Interviewer: The target is 3-hydroxyisobutyryl-CoA hydrolase from Acetobacteraceae.

Target sequence: MTEDSLSGTDTVKTYRAGRLGRIVLDRPKQLNALDLTMAEGLARVLYAWRDDPGVQTVLLESATPRAFCAGGDLKALYQIIANQGAAAAQEAFSRAYKVMRVIAAYPKTTVSFLDGIAMGGGIGLGGHTRYRVVTERSVVAMPETSIGLTPDAGGLGC

Starting minibinder: PLIIEISTEGGELVVRINGRVQLVIELDEGENEEEARARLVAVIRGLIIFALQSDAFPLDPRDPDADERLASPLKESFDIFKRIYRNQ

Structure prediction before any mutation:
Amino acid sequence: MTEDSLSGTDTVKTYRAGRLGRIVLDRPKQLNALDLTMAEGLARVLYAWRDDPGVQTVLLESATPRAFCAGGDLKALYQIIANQGAAAAQEAFSRAYKVMRVIAAYPKTTVSFLDGIAMGGGIGLGGHTRYRVVTERSVVAMPETSIGLTPDAGGLGC
Amino acid sequence: PLIIEISTEGGELVVRINGRVQLVIELDEGENEEEARARLVAVIRGLIIFALQSDAFPLDPRDPDADERLASPLKESFDIFKRIYRNQ
Repeated sequence: MTEDSLSGTDTVKTYRAGRLGRIVLDRPKQLNALDLTMAEGLARVLYAWRDDPGVQTVLLESATPRAFCAGGDLKALYQIIANQGAAAAQEAFSRAYKVMRVIAAYPKTTVSFLDGIAMGGGIGLGGHTRYRVVTERSVVAMPETSIGLTPDAGGLGC
Repeated sequence: PLIIEISTEGGELVVRINGRVQLVIELDEGENEEEARARLVAVIRGLIIFALQSDAFPLDPRDPDADERLASPLKESFDIFKRIYRNQ
């Protein structure tokens, strides 16, 4: 199994096994909470493999059984607000949300390993893949209304 | 949509595909149940990863036979696993 550096970040590790591309979320201390760096790394990999004829299937998984992804990194978002203002934070959120749309509409087969926590934006990453692996420890999603986040703030994208 | 469920039930690890039982593995007596589960879940992850590399797996996720085509290589991976542990 060969790791490559396609994502450009240690928080998103990638491996190739034949025609399978594996994406491993690796921010275990933060339960793989999604920050801008992770979102940009994910986007880089997803776009590269979208056009790569050697990739047939993409698997999203976690480096830790405790969590798949606990949602958006609110601490990181608040730090962006404090340092760069609300507009920069809105742009960062928009980029993370775009990654979720890219996964949901991905033209190749997607699979997610949802062991452990998958909440908020984590559902956006792993809850809309073509195939899903779950365990009795999968804490699948509070309803969007109970989390207070709407992935589509009133538009269906219609 | 295909959902694969891995769970522990009454001293057994059970793998289901869309609710149907595909694999049952007895947990070893006397072993820490948490450690045994973690090991077996890791093994099942590897078997799924092996199956996802199968040439029989459809390239088009909208293929109406895609779920059945994936189920077959998963079953083969589970059968290989059972043979490897034949000394039990």

Designer: Every structure and every effect on binding discussed here comes from computation, not experiment.

Interviewer: The first candidate changes a binder loop with P58N and P61T. Pro58 grazes the target's Thr109, while Pro61 rests on Lys108 and Arg130, with a backbone hydrogen bond to the latter. Would you predict a stronger or weaker binder?

Designer: Neither; it is comparable to before. Asn58 lies against the target's Gln56, and Thr61 packs and hydrogen-bonds with Arg130, so the loop seems to accommodate polar replacements. The starting design remains the reference.

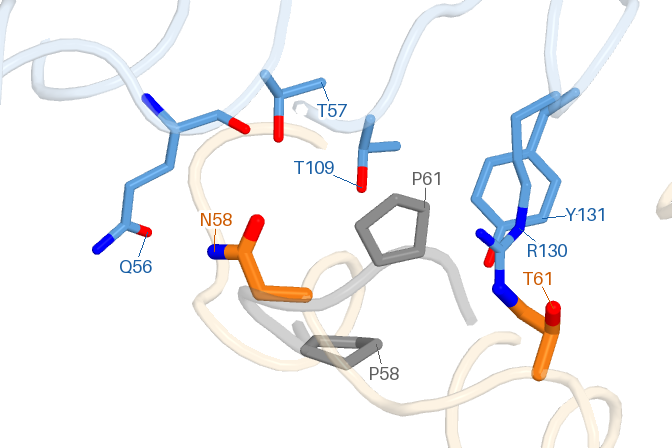
P58N and P61T near target Gln56, Thr109 and Arg130, with the old binder overlaid on the new pose, old side chains gray, new ones orange and target residues blue. Here and below, any dashes link polar atoms that lie close in one sampled model; the text counts only contacts that most of the models share.

Interviewer: The binder's Pro1 only brushes the target's Arg130. Is the P1G variant predicted to be a weaker or stronger partner?

Designer: Apparently neither. Gly1 makes only glancing contact with the target's Arg130 and Tyr131, so this terminus probably contributes little. The reference stays.

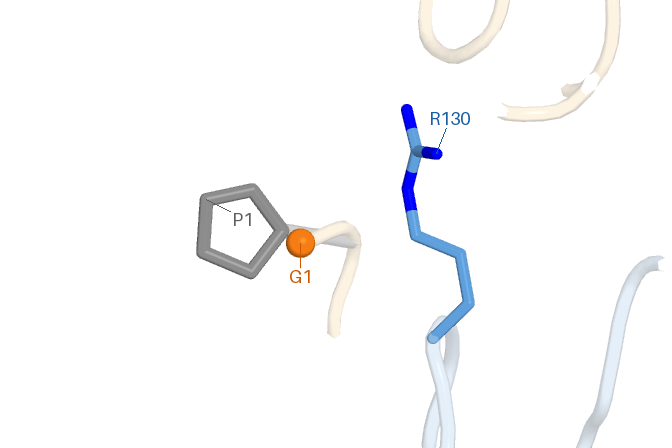
P1G beside target Arg130.

Interviewer: In the binder's first helix, Glu34 forms a salt bridge with the target's Arg137, and Ile49 packs against its Arg22 and Leu59. Do E34D and I49P improve the modelled fit?

Designer: No, predicted binding worsens sharply, and no reliable pose emerges. I suspect the proline, which lacks the backbone NH a helix needs, but this pair cannot separate the effects. Both are dropped.

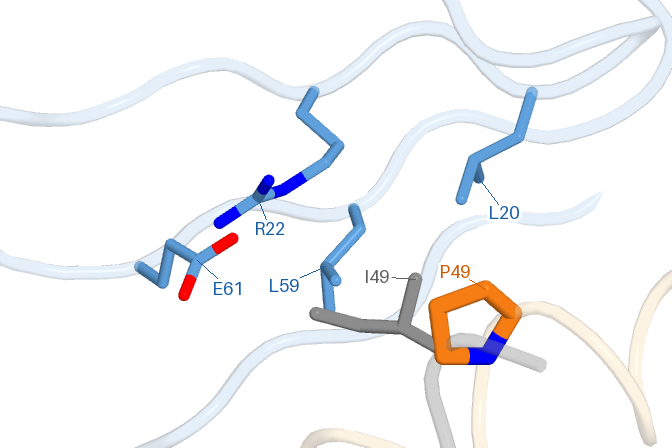
I49P near target Leu20, Arg22, Leu59 and Glu61.

Interviewer: Next come R37M and L70T. The binder's Arg37 hydrogen-bonds to the target's Thr135, pairs with Glu136 and lies against the like-charged Arg137. Leu70, in the second helix, rests on the target's Tyr131. Would predicted binding be unaffected?

Designer: No, it would drop. Met37 hardly reaches Glu136, and the binder's Glu34 loses its salt bridge. Thr70 still packs on Tyr131 and adds a hydrogen bond. Losing the polar network is a plausible cause, though neither mutation is isolated. Neither is kept.

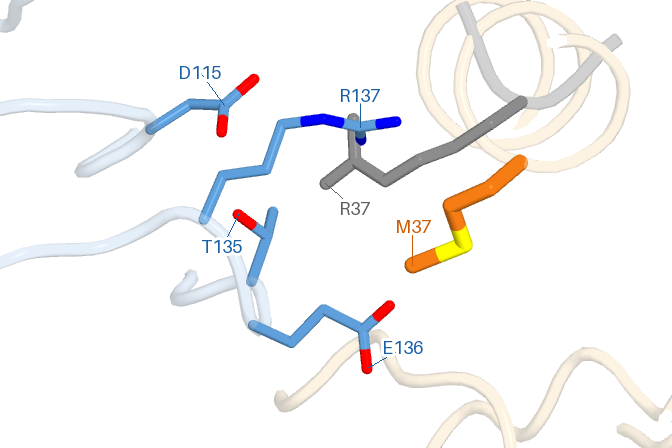
R37M near target Asp115, Thr135, Glu136 and Arg137.

Interviewer: Ile6, in the binder's first strand, packs on the target's Phe113 and Val133 and makes backbone hydrogen bonds with Val134 and Glu136. With I6V, would you expect a stronger or weaker binder?

Designer: Weaker, in the prediction. Val6 preserves the backbone bonds but loses the packing. Being one carbon shorter, it probably cannot reach that hydrophobic patch. Ile6 stays.

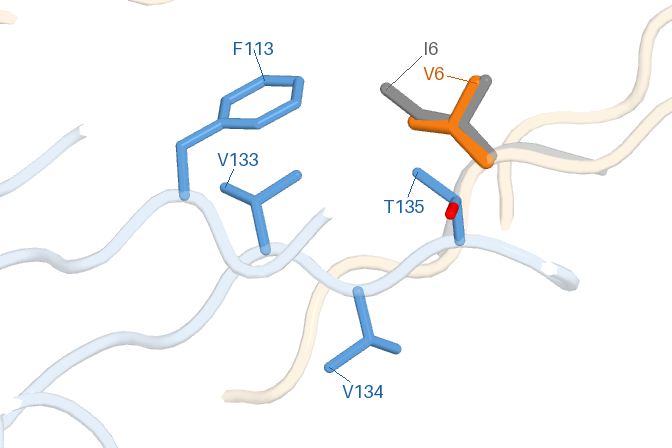
I6V near target Phe113, Val133 and Val134.

Interviewer: Asp67, in the binder's second helix, has a salt bridge to the target's Arg130 and a hydrogen bond to Tyr131. Is the D67S variant a weaker or stronger partner in the model?

Designer: Weaker, it appears. Ser67 makes no lasting contact with the target, presumably lacking both the charge and the reach. We keep Asp67.

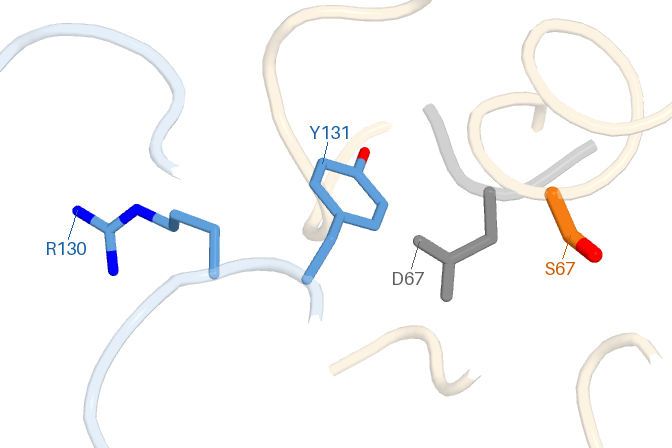
D67S near target Arg130 and Tyr131.

Interviewer: Arg45, on the binder's first helix, pairs with the target's Glu61 and leans on Phe113. Does R45I improve the predicted complementarity?

Designer: No, computed binding worsens. Ile45 still packs on Phe113, but the salt bridge disappears and nearby contacts rearrange. The site seems to want a positive charge as well as a hydrocarbon stem, so the mutation is dropped.

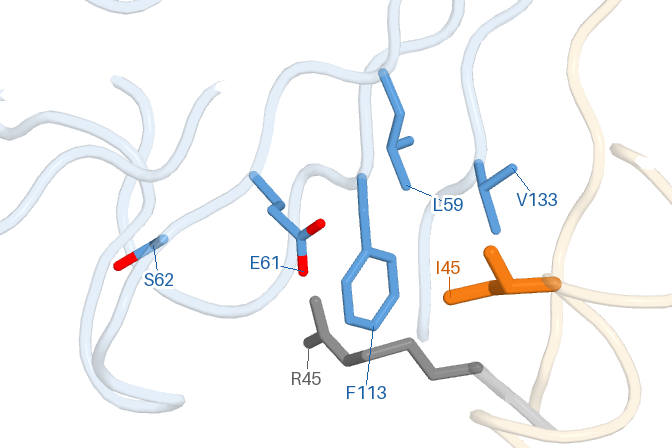
R45I near target Glu61 and Phe113.

Interviewer: Further along that helix, Leu52 sits against the target's Leu20, Leu59 and Val111, and Gln53 against its Ala17 and Leu20. Is it true that L52V with Q53E would leave predicted binding unaffected?

Designer: No, it would fall steeply, with no dependable pose to inspect. Valine is shorter and less suited to helices, while glutamate brings charge to a nonpolar surface. Either could be responsible, and the reference stands.

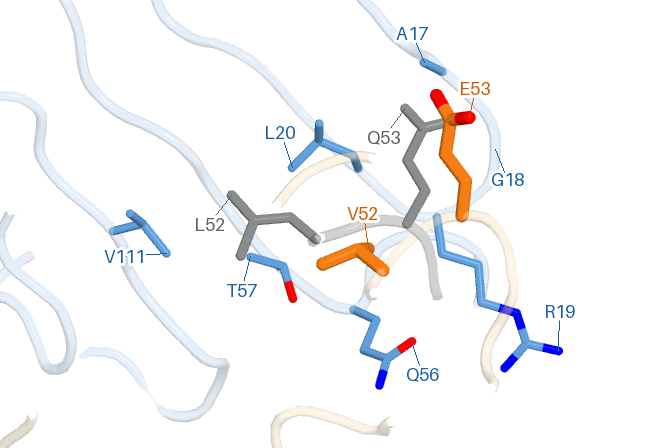
L52V and Q53E near target Ala17, Leu20 and Val111.

Interviewer: The next candidate combines I49V and L52I. These binder positions cover the target's Arg22 and Leu59, and its Leu20, Leu59 and Val111, respectively. Would you predict a stronger or weaker binder?

Designer: Weaker. The pose shifts, placing Val49 on the target's Leu20 and Ile52 on its Tyr131, and the binder's Asp67 loses its bonds to Arg130 and Tyr131. Shape seems to matter here beyond hydrophobicity, though I cannot apportion the effect. Neither mutation is kept.

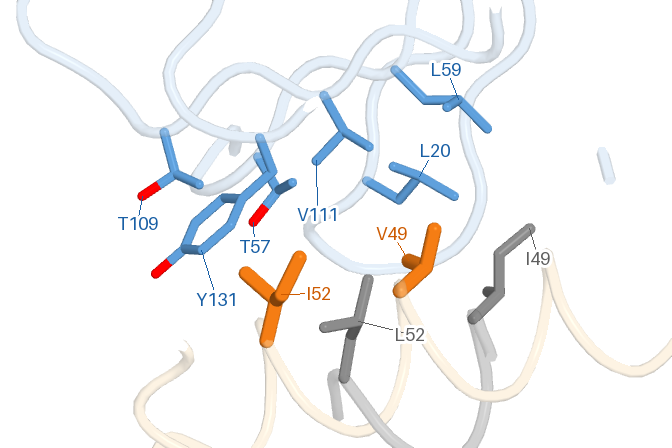
I49V and L52I near target Leu20, Leu59, Val111 and Tyr131, with the old binder overlaid on the new pose.

Interviewer: Glu5, in the binder's first strand, lies against the target's Val134. Is the E5L variant expected to be a weaker or stronger partner?

Designer: Apparently neither. Leu5 touches both Val134 and Thr135 of the target, but the extra contact brings no clear predicted gain. The position seems tolerant, and the reference is unchanged.

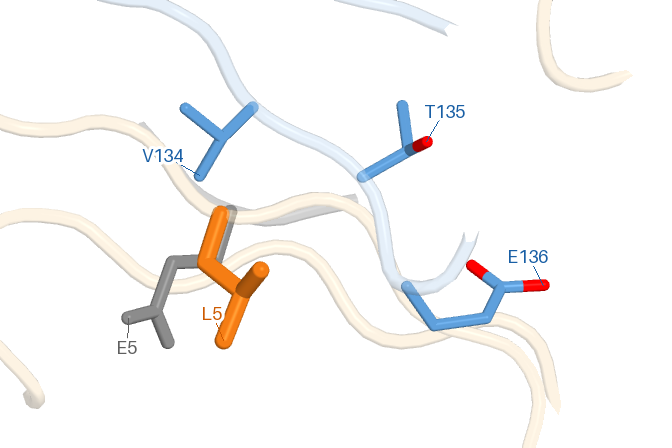
E5L near target Val134, Thr135 and Glu136.

Interviewer: On either side of it, Ile4 packs on the target's Val133, and Ile6 on Phe113 and Val133. Their backbones bond to the target's Arg132, Val134 and Glu136. Do I4N and I6T improve the modelled fit?

Designer: No, predicted binding is far worse, and no convincing pose is found. Small polar side chains probably cover that hydrophobic patch poorly and may undermine the strand pairing, though their separate effects are unknown. Both isoleucines stay.

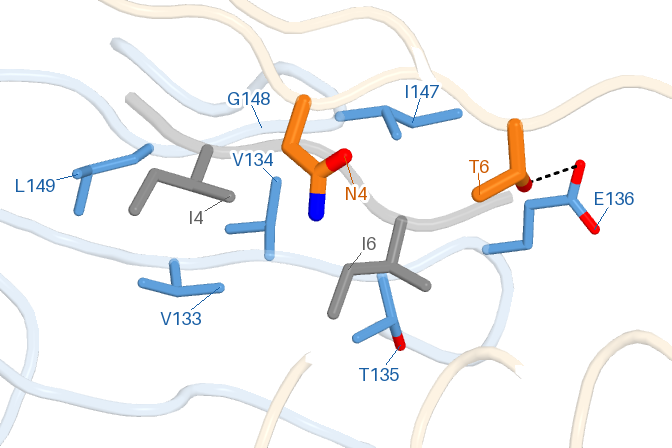
I4N and I6T near target Val133, Val134, Thr135 and Glu136.

Interviewer: Now R20E with R45K. Arg20, in the binder's third strand, has no stable target contact, while Arg45 engages the target's Glu61 and Phe113. Would predicted binding be unaffected?

Designer: No, it would rise. Lys45 retains the salt bridge and the Phe113 contact and also packs against Glu61, despite the target's positive Arg22 nearby. Glu20 makes no steady contact. Lysine may fit more snugly, or the charge reversal may help indirectly, so neither gets sole credit. This candidate becomes the reference.

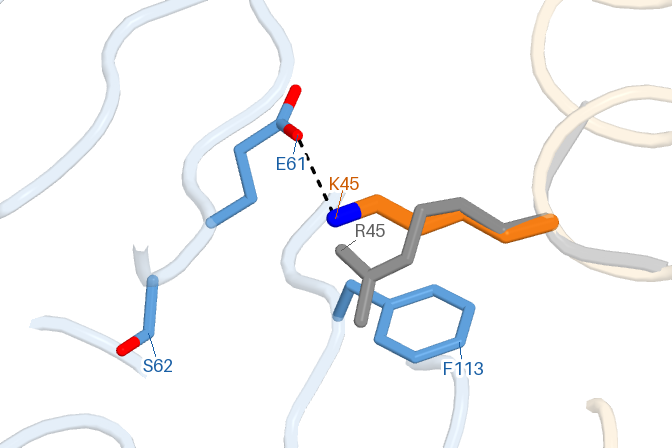
R45K near target Glu61, Ser62 and Phe113.

Interviewer: The binder's Gln53 rests on the target's Ala17 and Leu20, and the binder's loop residue Leu59 skims the target's Gln56. With Q53A and L59E, would you predict a stronger or weaker binder?

Designer: Neither; it is on a par with the reference. Ala53 keeps the same partners, suggesting that the glutamine's amide is dispensable, and the binder's Glu59 makes no persistent contact. Neither is carried forward.

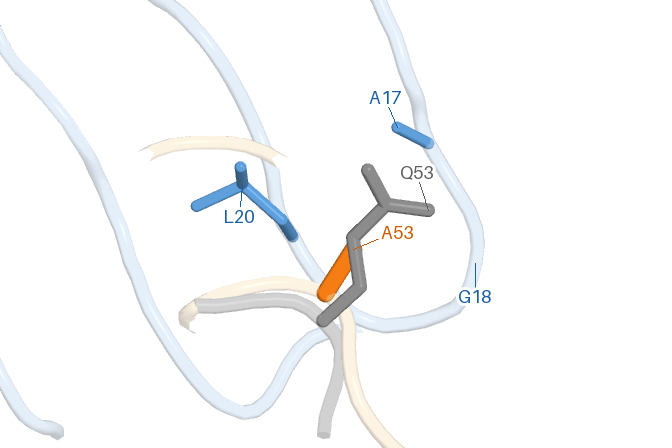
Q53A near target Ala17, Gly18 and Leu20.

Interviewer: Ala51, in the binder's first helix, has no steady contact with the target. Is the A51V variant a weaker or stronger partner in the prediction?

Designer: Stronger, it appears. Val51 has no steady target contact either, and the neighboring Leu52 loses its packing on the target's Leu59, so the contacts don't explain the gain. Better packing within the binder is one guess. This becomes the reference.

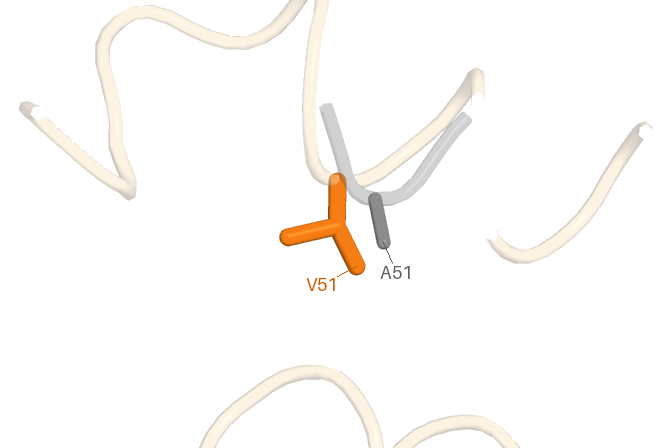
A51V, with no target residue close enough to be drawn.

Interviewer: The binder's Glu34 forms a salt bridge with the target's Arg137. Does E34D alone improve the predicted complementarity?

Designer: No, computed binding is essentially unchanged. Asp34 keeps the bridge, so either acid seems to serve. That points to I49P as the problem in the earlier pair, although the background now differs. The reference stays.

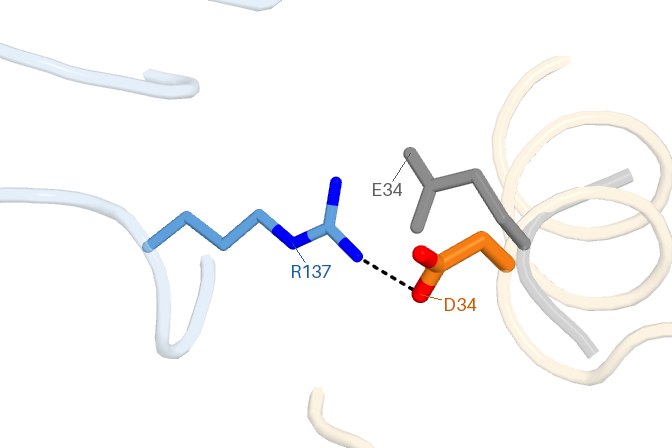
E34D beside target Arg137.

Interviewer: Which design comes out best overall?

Designer: The one carrying R20E, R45K and A51V. It is predicted to bind far better than the starting design, and its interface is modelled with confidence.

Final sequence: PLIIEISTEGGELVVRINGEVQLVIELDEGENEEEARARLVAVIKGLIIFVLQSDAFPLDPRDPDADERLASPLKESFDIFKRIYRNQ

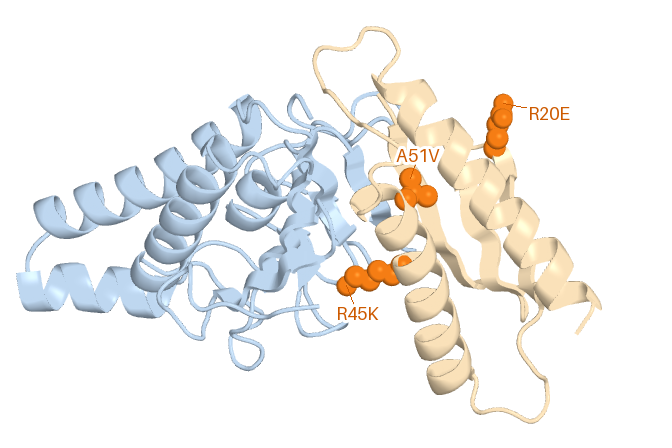
The whole final complex, with the target pale blue, the binder pale orange and side chains that differ from the start as orange spheres.

Interviewer: What does this target want from a binder?

Designer: The predictions favor a strand that pairs with the target's backbone from Arg132 to Glu136, with isoleucines at binder positions 4 and 6 covering Val133 and Phe113. Alongside it, they favor a helix presenting Ile48, Ile49 and Leu52 to the target's hydrophobic face of Val133, Leu59, Leu20 and Val111.

Around that core, they favor complementary charges: an acid at binder position 34 for the target's Arg137, arginine at 37 for Asp115 and Glu136, a positive side chain at 45 for Glu61, and aspartate at 67 for Arg130 and Tyr131. Val51 is favored without steady target contact, as is Glu20 when combined with Lys45. Binder positions 1, 5, 58, 59 and 61 tolerate the replacements tried, and 53 accepts alanine.

The predictions argue against shortening the core hydrophobic side chains, changing their branching or making them polar, against putting proline in the contact helix, and against removing the charges at binder positions 37, 45 and 67.